# An antibody Fv against a Georgenia DUF304 protein

An arginine on one strand of the target, a DUF304 domain-containing protein from Georgenia, met the starting antibody in several ways at once: through packing, a backbone hydrogen bond and a salt bridge.

Target sequence: MPAWADPRQITDPADRTHIFRSPIRTATFGPSELRSVIVDDGSGPRLHLEAKTIDGLDVQQAAALLEALAVQVSQLREATAQP

Starting Fv: VH: EVQLVESGGGLVQPGGSLRLSCAASGFTFSKVSMNWVRQAPGKGLEWVGEIRSPRRGSTTHYAESVKGRFTISRDDSKNSLYLQMNSLKTEDTAVYYCARGNSYDPYSLWEEKEEYPWGQGTTVTVSS VL: DIVMTQTPLSLSVTPGQPASISCKSSQSLQDSDGINFLNWVLQKPGQSPQRLIYEASRRDSGVPDRFSGSGSGTDFTLKISRVEAEDVGVYYCMQYLKLTTFGQGTKLEIK

The two are predicted to dock like this:
């Protein structure tokens, strides 16, 4: 089990032997949020992310989103470095 | 809001056929497996079968008691689950529930681990 | 198929007293990471079933902390520390390690 993965994040018993999944990470910006997850389904760790914006983002919120994304990419880099 | 609504129940004679429907809303139907569960009058819950998501080929599995007679299908464009029941027997008399299965897309970001409400059920009576 | 056996099948409890329901499986429900694929489900009178406990011991949101699940492998227990009138109904254990199967149910009543 990779250190970044959590077996409780896989609900289907058939998947638990060959799929690794991180907890969902959430960053919020007023009513808006960014969620991300790292999954390895046999081809190495990959980052999946989505943002949902409510009433748009102002400049400060957009800058905060950029910072949150940078953190998620850094977490993917760490996951990729773990053989 | 998450909802599952069964329909299509009714009175049918032994040997007859009936098709149940389950309308889903409030979640990404195509990313989850779905179950049919039944409850005969005054009895416990009995799993009938499942259908997995399209990512898993929409494969089906059935309880031995219904295998060969019942067919589960899904129409993801209509968020609908179906149960085709053929060669019905009196022991198939039950309330039929649809419920979300335990399988979902591991890349999903908005699906919750919390249980989705079951449908209210639809009653099938097989009697002469 | 994995057979799920519940005991007792009926339970009558004075309000405020504890209740305990046993569930045994014919095969281990635990995988190599120690996860047990066992849920506890309650069907209140006139209602559809609702899950209370998943992975043997985890409460769903909104489930009172007087409900607790324990056990592993083949032996599982649901405990209610202080039974209340709203707890009446039929309790089922169910497994989903393989094709889903339910226990026979335990009817909980207030005496």

All structures and binding effects described here were computed, and only experiments could confirm them. Numbering runs sequentially along each chain, not by an antibody scheme. Binder residues carry the prefix VH or VL, while unprefixed residues, such as that arginine, R35, belong to the target. Each trial made substitutions in the incumbent, the best design so far, and was judged against it.

## CDR-H3 and the light-chain aromatics

Trial 1 combined VH S108G and VH W110H. The serine's backbone had hydrogen-bonded to R21, while the tryptophan had covered E33, R35, E50 and K52 and bonded to E50. With both introduced, predicted binding was looser, and the starting design stayed. Both hydrogen bonds survived, but histidine packed only against R35, suggesting that its smaller ring covered too little of the strands.

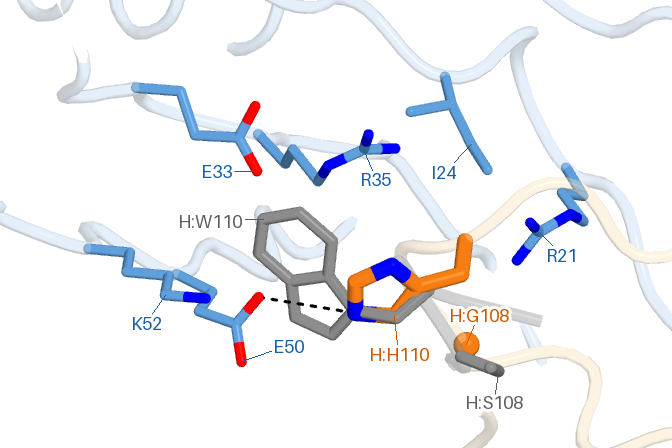
VH W110H and VH S108G, with old side chains gray, new ones orange, and target residues R21, I24, E33, R35, E50 and K52 blue. Here and below, any dashes link polar atoms that lie close in one sampled model; a bond that most other predictions lack is treated as absent in the text.

Trial 2 made VL F37L in CDR-L1, where phenylalanine had rested against P13 and R16. The variant showed a large loss of predicted affinity. It could not be placed reliably on the target, so the value of a flat ring against proline and arginine remained an inference.

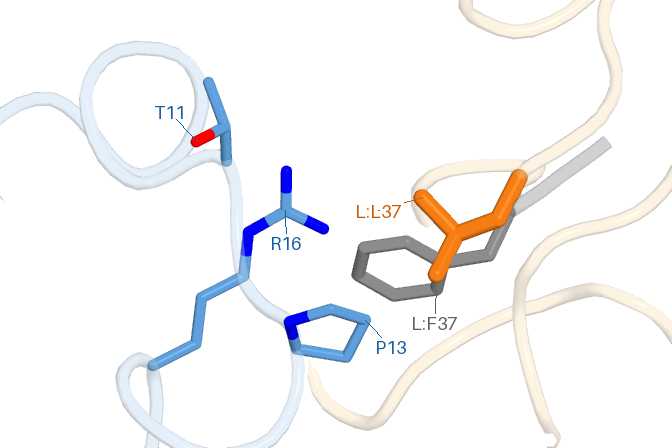
VL F37L beside T11, P13 and R16.

Trial 3 made VH S108G alone, at the serine whose backbone bonded to R21. The computed outcome for engagement of the target was essentially no change, and the incumbent stayed. Glycine kept the bond, which needed no side chain. This pointed to VH W110H as the likely cause of the loss in trial 1.

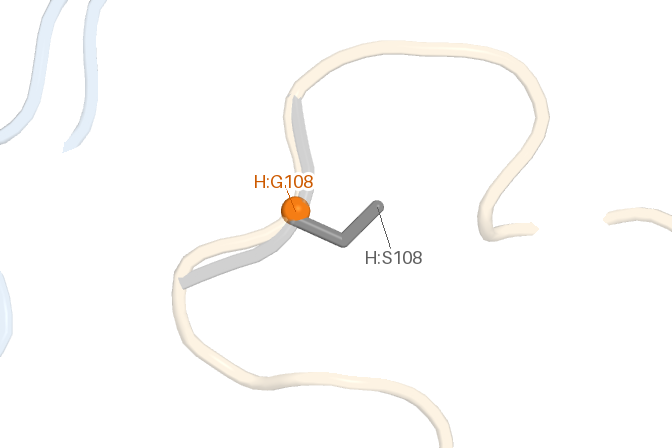
VH S108G, with no target residue near enough to draw.

Trial 4 made VL Y96L in CDR-L3, replacing a tyrosine that lay against P13. The substitution probably impaired binding, according to the prediction, and was dropped. No dependable pose emerged, though aromatic rings often suit proline better than branched side chains do.

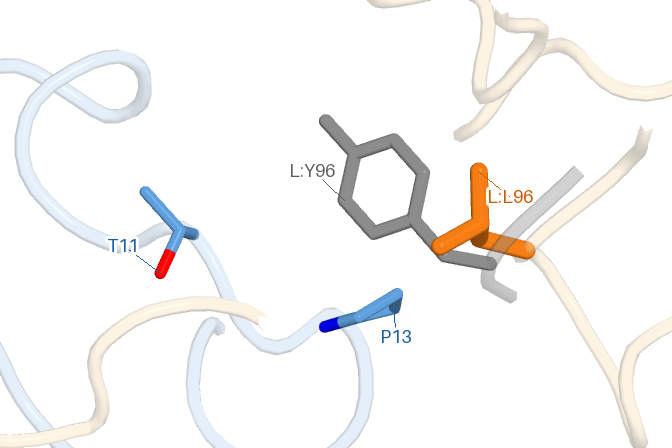
VL Y96L beside T11 and P13.

## The target surface from P7 to R21

Trial 5 paired VL I35P with VL R58G. The isoleucine had touched R8 and R16, and the CDR-L2 arginine had pressed its positive charge close to that of R8. In the model, the pair seemed to help binding, and it became the incumbent. Proline touched only R8, and glycine made no stable contact. VL D31 gained packing against R16, while salt bridges from VL D33 to R16 and VL E55 to R8 disappeared. Relief of repulsion between the arginines was a plausible reason, but neither substitution was tested alone.

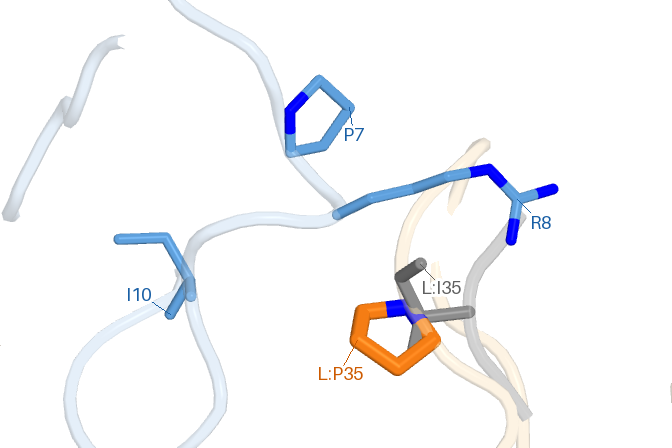
VL I35P near P7, R8 and I10, with the old binder overlaid on the new pose.

Trial 6 made VH P106Y and the reversion VL P35I. The VH proline had contacted I19 and bonded through its backbone to R21, and the VL proline had touched R8. With these introduced, predicted binding was tighter, giving a new incumbent that still carried VL R58G.

Tyrosine kept the proline's contacts, added packing against I10 and D15, and hydrogen-bonded to D15 and the backbone of D12. The restored isoleucine reached P7, R8 and R16. Among other shifts, VH R55 gained a salt bridge to D41 and VH R56 lost one to D12. A large ring with a polar tip appeared to suit this partly nonpolar, partly acidic patch, although the reversion may have shared the credit.

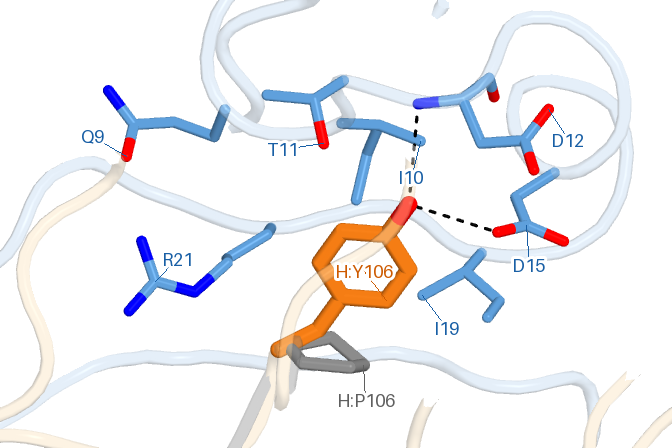
VH P106Y among I10, D12, D15, I19 and R21.

Trial 7 combined VH S103K and VL Y96F. The serine had only grazed T11, D12 and D15, and the tyrosine had leaned on P13. Predicted affinity fell sharply, and the variant was discarded. Lysine found no lasting partner despite the nearby acids, and phenylalanine scarcely reached P13. VH N102 and VH Y104 also lost hydrogen bonds, so a disturbed CDR-H3 and weaker contact with P13 could both have contributed.

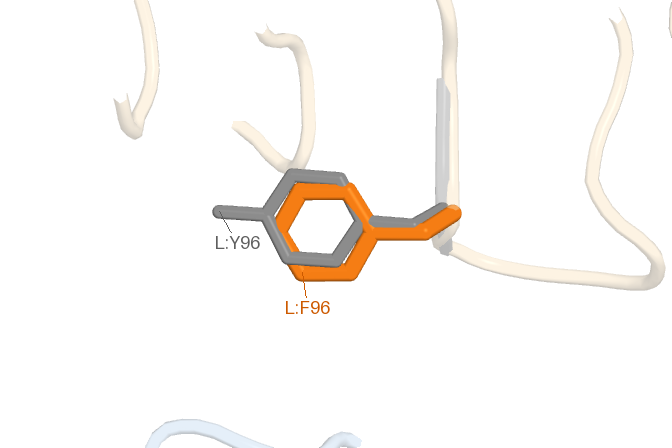
VL Y96F, with the old binder overlaid on the new pose and no target residue near enough to draw.

Trial 8 made VH Y106N and VH K113S. The tyrosine had linked I10, D12, D15, I19 and R21, while the lysine had touched T11 and bonded to the backbone of R8. The modelled outcome for engagement was a large loss. Asparagine retained the bonds to D15 and R21 but none of the ring's packing, and serine had no steady contact. Those polar links were apparently insufficient, though the loss could not be divided between the substitutions.

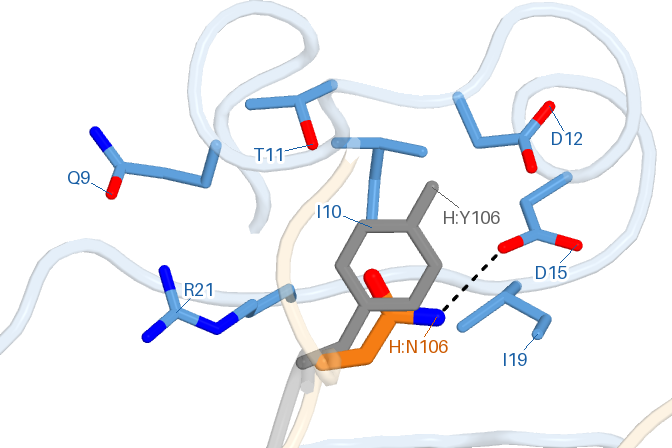
VH Y106N among I10, D12, D15, I19 and R21.

## CDR-H3 along the strands and neighbouring loops

Trial 9 combined VH L109D and VH W110N. The leucine had lain across R35, S36, V37, L49 and E50, with a backbone bond to R35, and the tryptophan had covered E33, R35, E50 and K52. The pair was predicted to impair binding severely. Aspartate merely brushed R21 and I24, and asparagine touched and bonded to R35 alone. Although this face was rich in charges, small polar groups seemed a poor replacement for nonpolar packing.

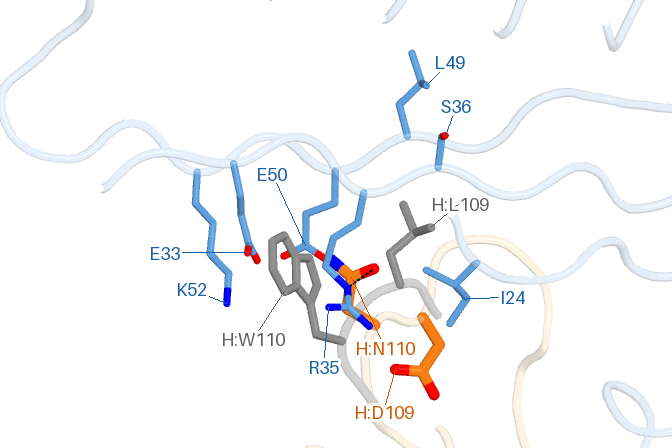
VH L109D and VH W110N beside E33, R35, S36, L49, E50 and K52.

Trial 10 paired VH Y106L with VH L109F, replacing the tyrosine that bonded to D12 and D15 and the leucine that lay along R35 to V37. In the model, this seemed to hurt binding badly. Without a trustworthy pose, the contacts offered no explanation.

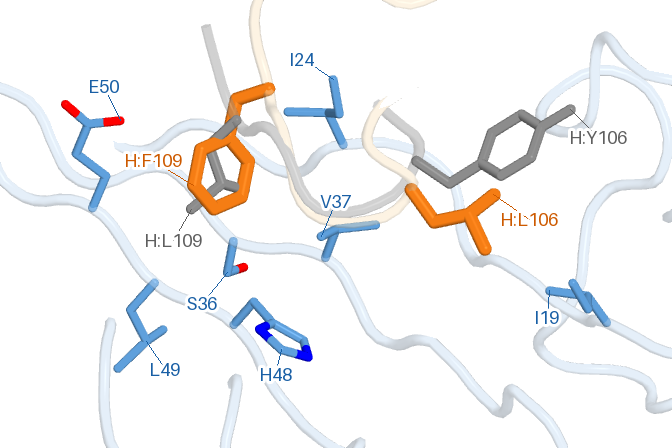
VH L109F and VH Y106L near I19, I24, S36, V37, H48 and E50.

Trial 11 made VH Y104F. The tyrosine had packed against T11 and R21 and hydrogen-bonded to R21 and the backbone of Q9. With phenylalanine introduced, predicted binding held about steady, and the incumbent was retained. The packing persisted without those bonds, and VH Y106 gained packing against R21. The hydroxyl therefore seemed to add little, perhaps because bonds to the target only replaced bonds to water.

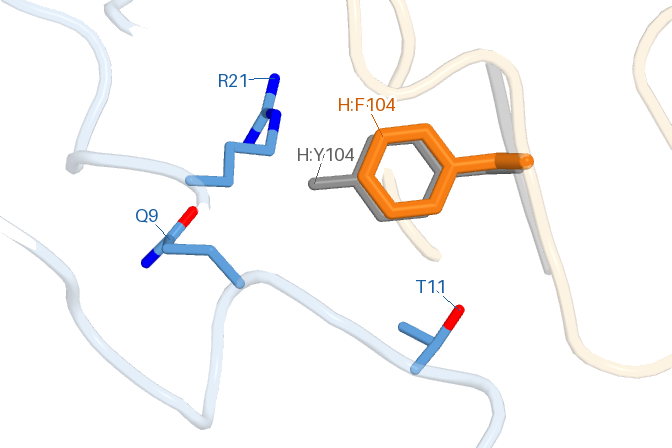
VH Y104F beside Q9, T11 and R21.

Trial 12 combined VH W110G and VL Y96N, at the tryptophan spanning E33, R35, E50 and K52 and the tyrosine on P13. The variant showed a steep loss of predicted affinity and yielded no reliable pose. Removing aromatic surface from separate patches was the likely cause, consistent with trials 1 and 4.

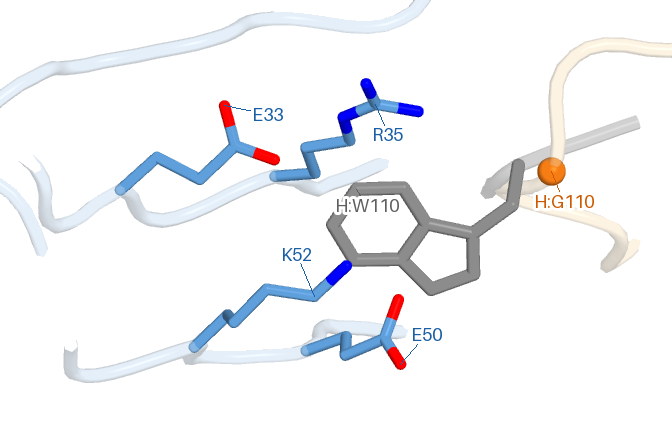
VH W110G beside E33, R35, E50 and K52.

Trial 13 made VH L109A alone, where leucine had contacted R35, S36, V37, L49 and E50. The computed outcome for engagement was an improvement, and the variant became the incumbent. Alanine packed only against R35 and S36 and lacked the backbone bond to R35, but VH E112 regained the salt bridge to R35 seen in the starting design. A smaller side chain may have let the loop settle more comfortably on the strands. The leucine's broad contact had not made it the best fit.

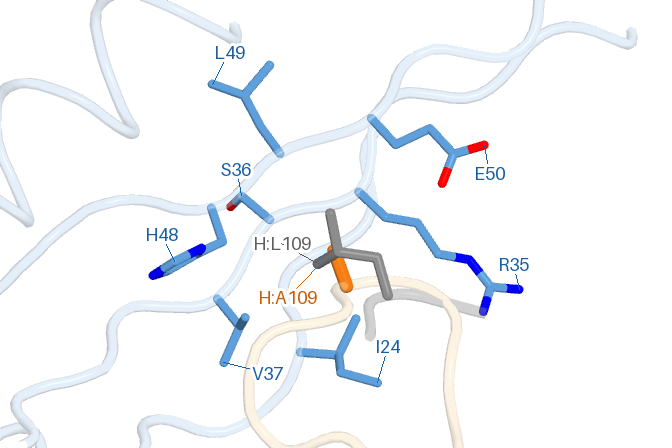
VH L109A beside R35, S36, V37, L49 and E50.

Trial 14 made VH A109M and VL F37M. The alanine had touched R35 and S36, and the phenylalanine P13 and R16. By the prediction, the pair probably impaired binding greatly, and it was rejected. No credible pose was available to show why, although renewed bulk at the strands and loss of the VL ring both fitted earlier results.

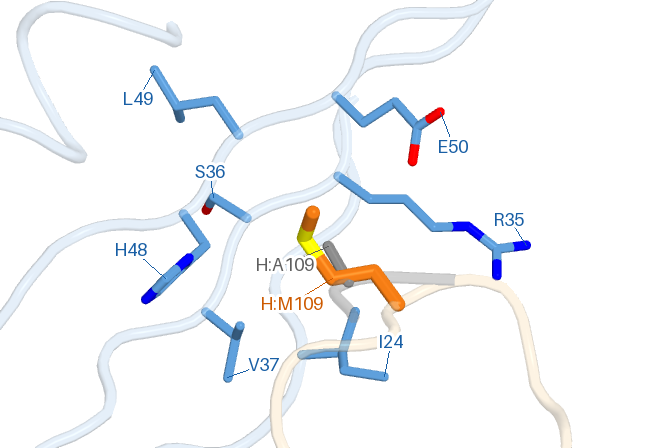
VH A109M beside R35, S36, V37, H48 and E50.

## The CDR-H3 tyrosines

Trial 15 combined VH Y104E and VH Y107R. The first tyrosine had contacted Q9, T11 and R21, and the second had rested on V39, D41 and H48, bonding to D41. In the model, the pair appeared to hurt binding severely. Glutamate sat near the like charge of D12, while arginine formed a salt bridge to D41 and kept H48 but lost V39. The salt bridge from VH E112 to R35 also vanished. Repulsion and lost packing plausibly outweighed the salt bridges gained here and elsewhere.

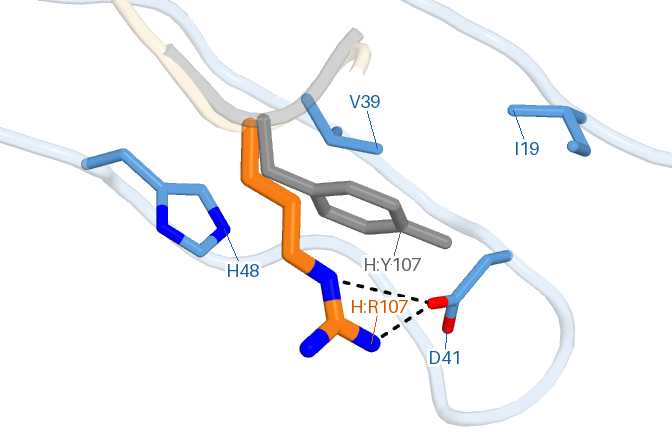
VH Y107R beside I19, V39, D41 and H48.

Trial 16 paired VH Y104D with VL Y96L, replacing the ring against Q9, T11 and R21 and the ring against P13. With both introduced, predicted binding was looser. Aspartate held no steady contact, and leucine only skimmed P13. Because VL Y96L had been unfavorable alone in trial 4, the aspartate's share was uncertain.

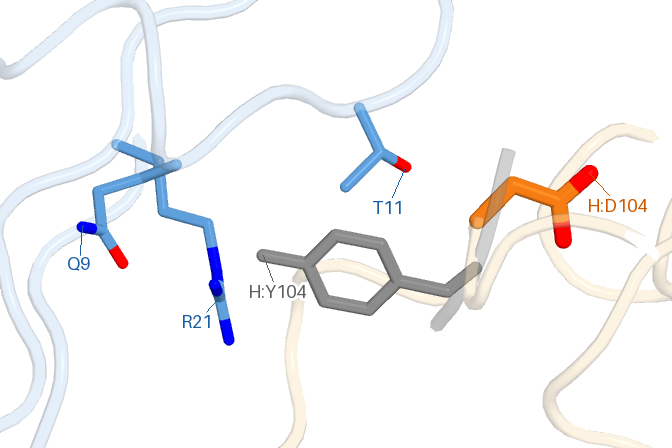
VH Y104D beside Q9, T11 and R21.

Trial 17 made VH Y106R, where tyrosine had packed among I10, D15, I19 and R21. The variant suffered a large loss of predicted affinity, and its pose was too uncertain to interpret. The nearby D12 and D15 were evidently not enough to make a flexible positive side chain a substitute for the ring.

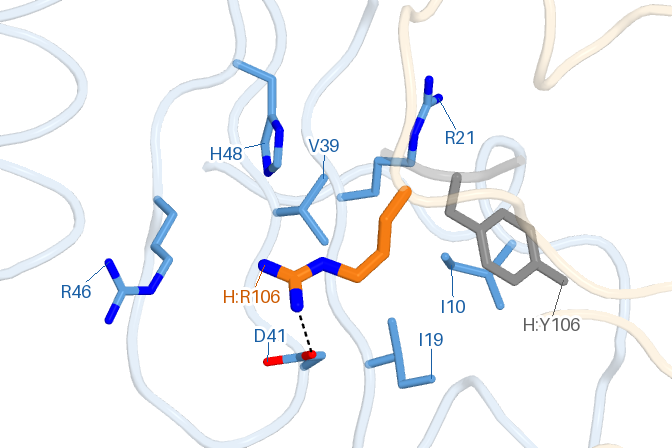
VH Y106R with I10, I19, R21, V39, D41, R46 and H48.

Trial 18 made VH Y106H, at the same tyrosine, which also bonded to D15 and the backbone of D12. The modelled outcome for engagement was a large loss, and the incumbent stood. Histidine kept the bonds to D15 and R21, but missed D12 and packed only against I10, while VH Y104 lost its hold on R21. A smaller polar ring apparently lacked the reach to span this patch.

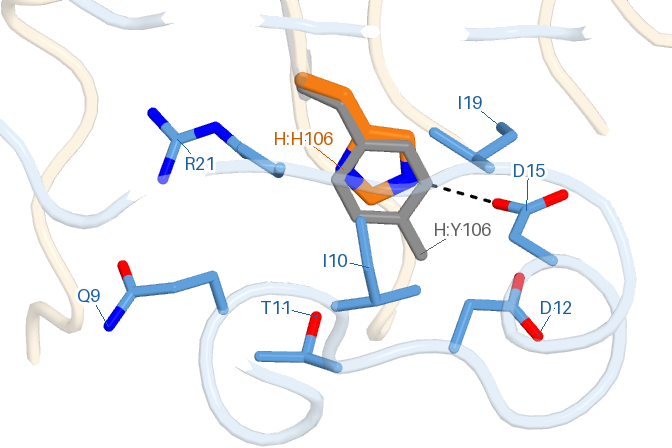
VH Y106H among I10, D12, D15, I19 and R21.

## The whole interface

The best design was the incumbent from trial 13, carrying VH P106Y, VH L109A and VL R58G. Its predicted binding was far better than that of the start, and its interface was modelled with confidence.

Final Fv: VH: EVQLVESGGGLVQPGGSLRLSCAASGFTFSKVSMNWVRQAPGKGLEWVGEIRSPRRGSTTHYAESVKGRFTISRDDSKNSLYLQMNSLKTEDTAVYYCARGNSYDYYSAWEEKEEYPWGQGTTVTVSS VL: DIVMTQTPLSLSVTPGQPASISCKSSQSLQDSDGINFLNWVLQKPGQSPQRLIYEASGRDSGVPDRFSGSGSGTDFTLKISRVEAEDVGVYYCMQYLKLTTFGQGTKLEIK

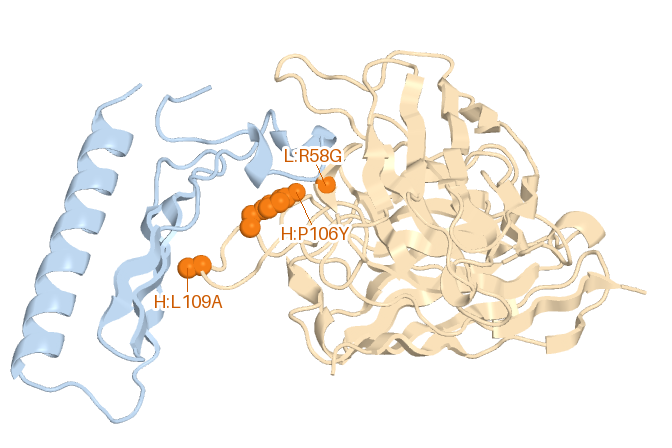
The final complex, with the target pale blue, the binder pale orange, and side chains that differ from the start as orange spheres.

The predictions favored an interface carried by aromatic rings. The clearest preferences were for tyrosine at VH 106, joining packing against I10 and I19 with hydrogen bonds to D12 and D15, and for tryptophan at VH 110, spread over R35 and its charged neighbours. VL F37 and VL Y96 were preferred around P13, where leucine replaced neither. VH 104 accepted tyrosine or phenylalanine, while support for keeping VH Y107 and VH K113 came only from paired substitutions.

Elsewhere, the predictions favored or tolerated small residues: alanine was preferred at VH 109, and serine or glycine served at VH 108. Removing the positive charge at VL 58, beside R8, was probably useful, though never isolated. The results argued against shrinking the key rings and, less directly, against bulk at VH 109 or an acid at VH 104. Despite the target's many charges, no variant that traded a ring for a charged side chain improved predicted binding.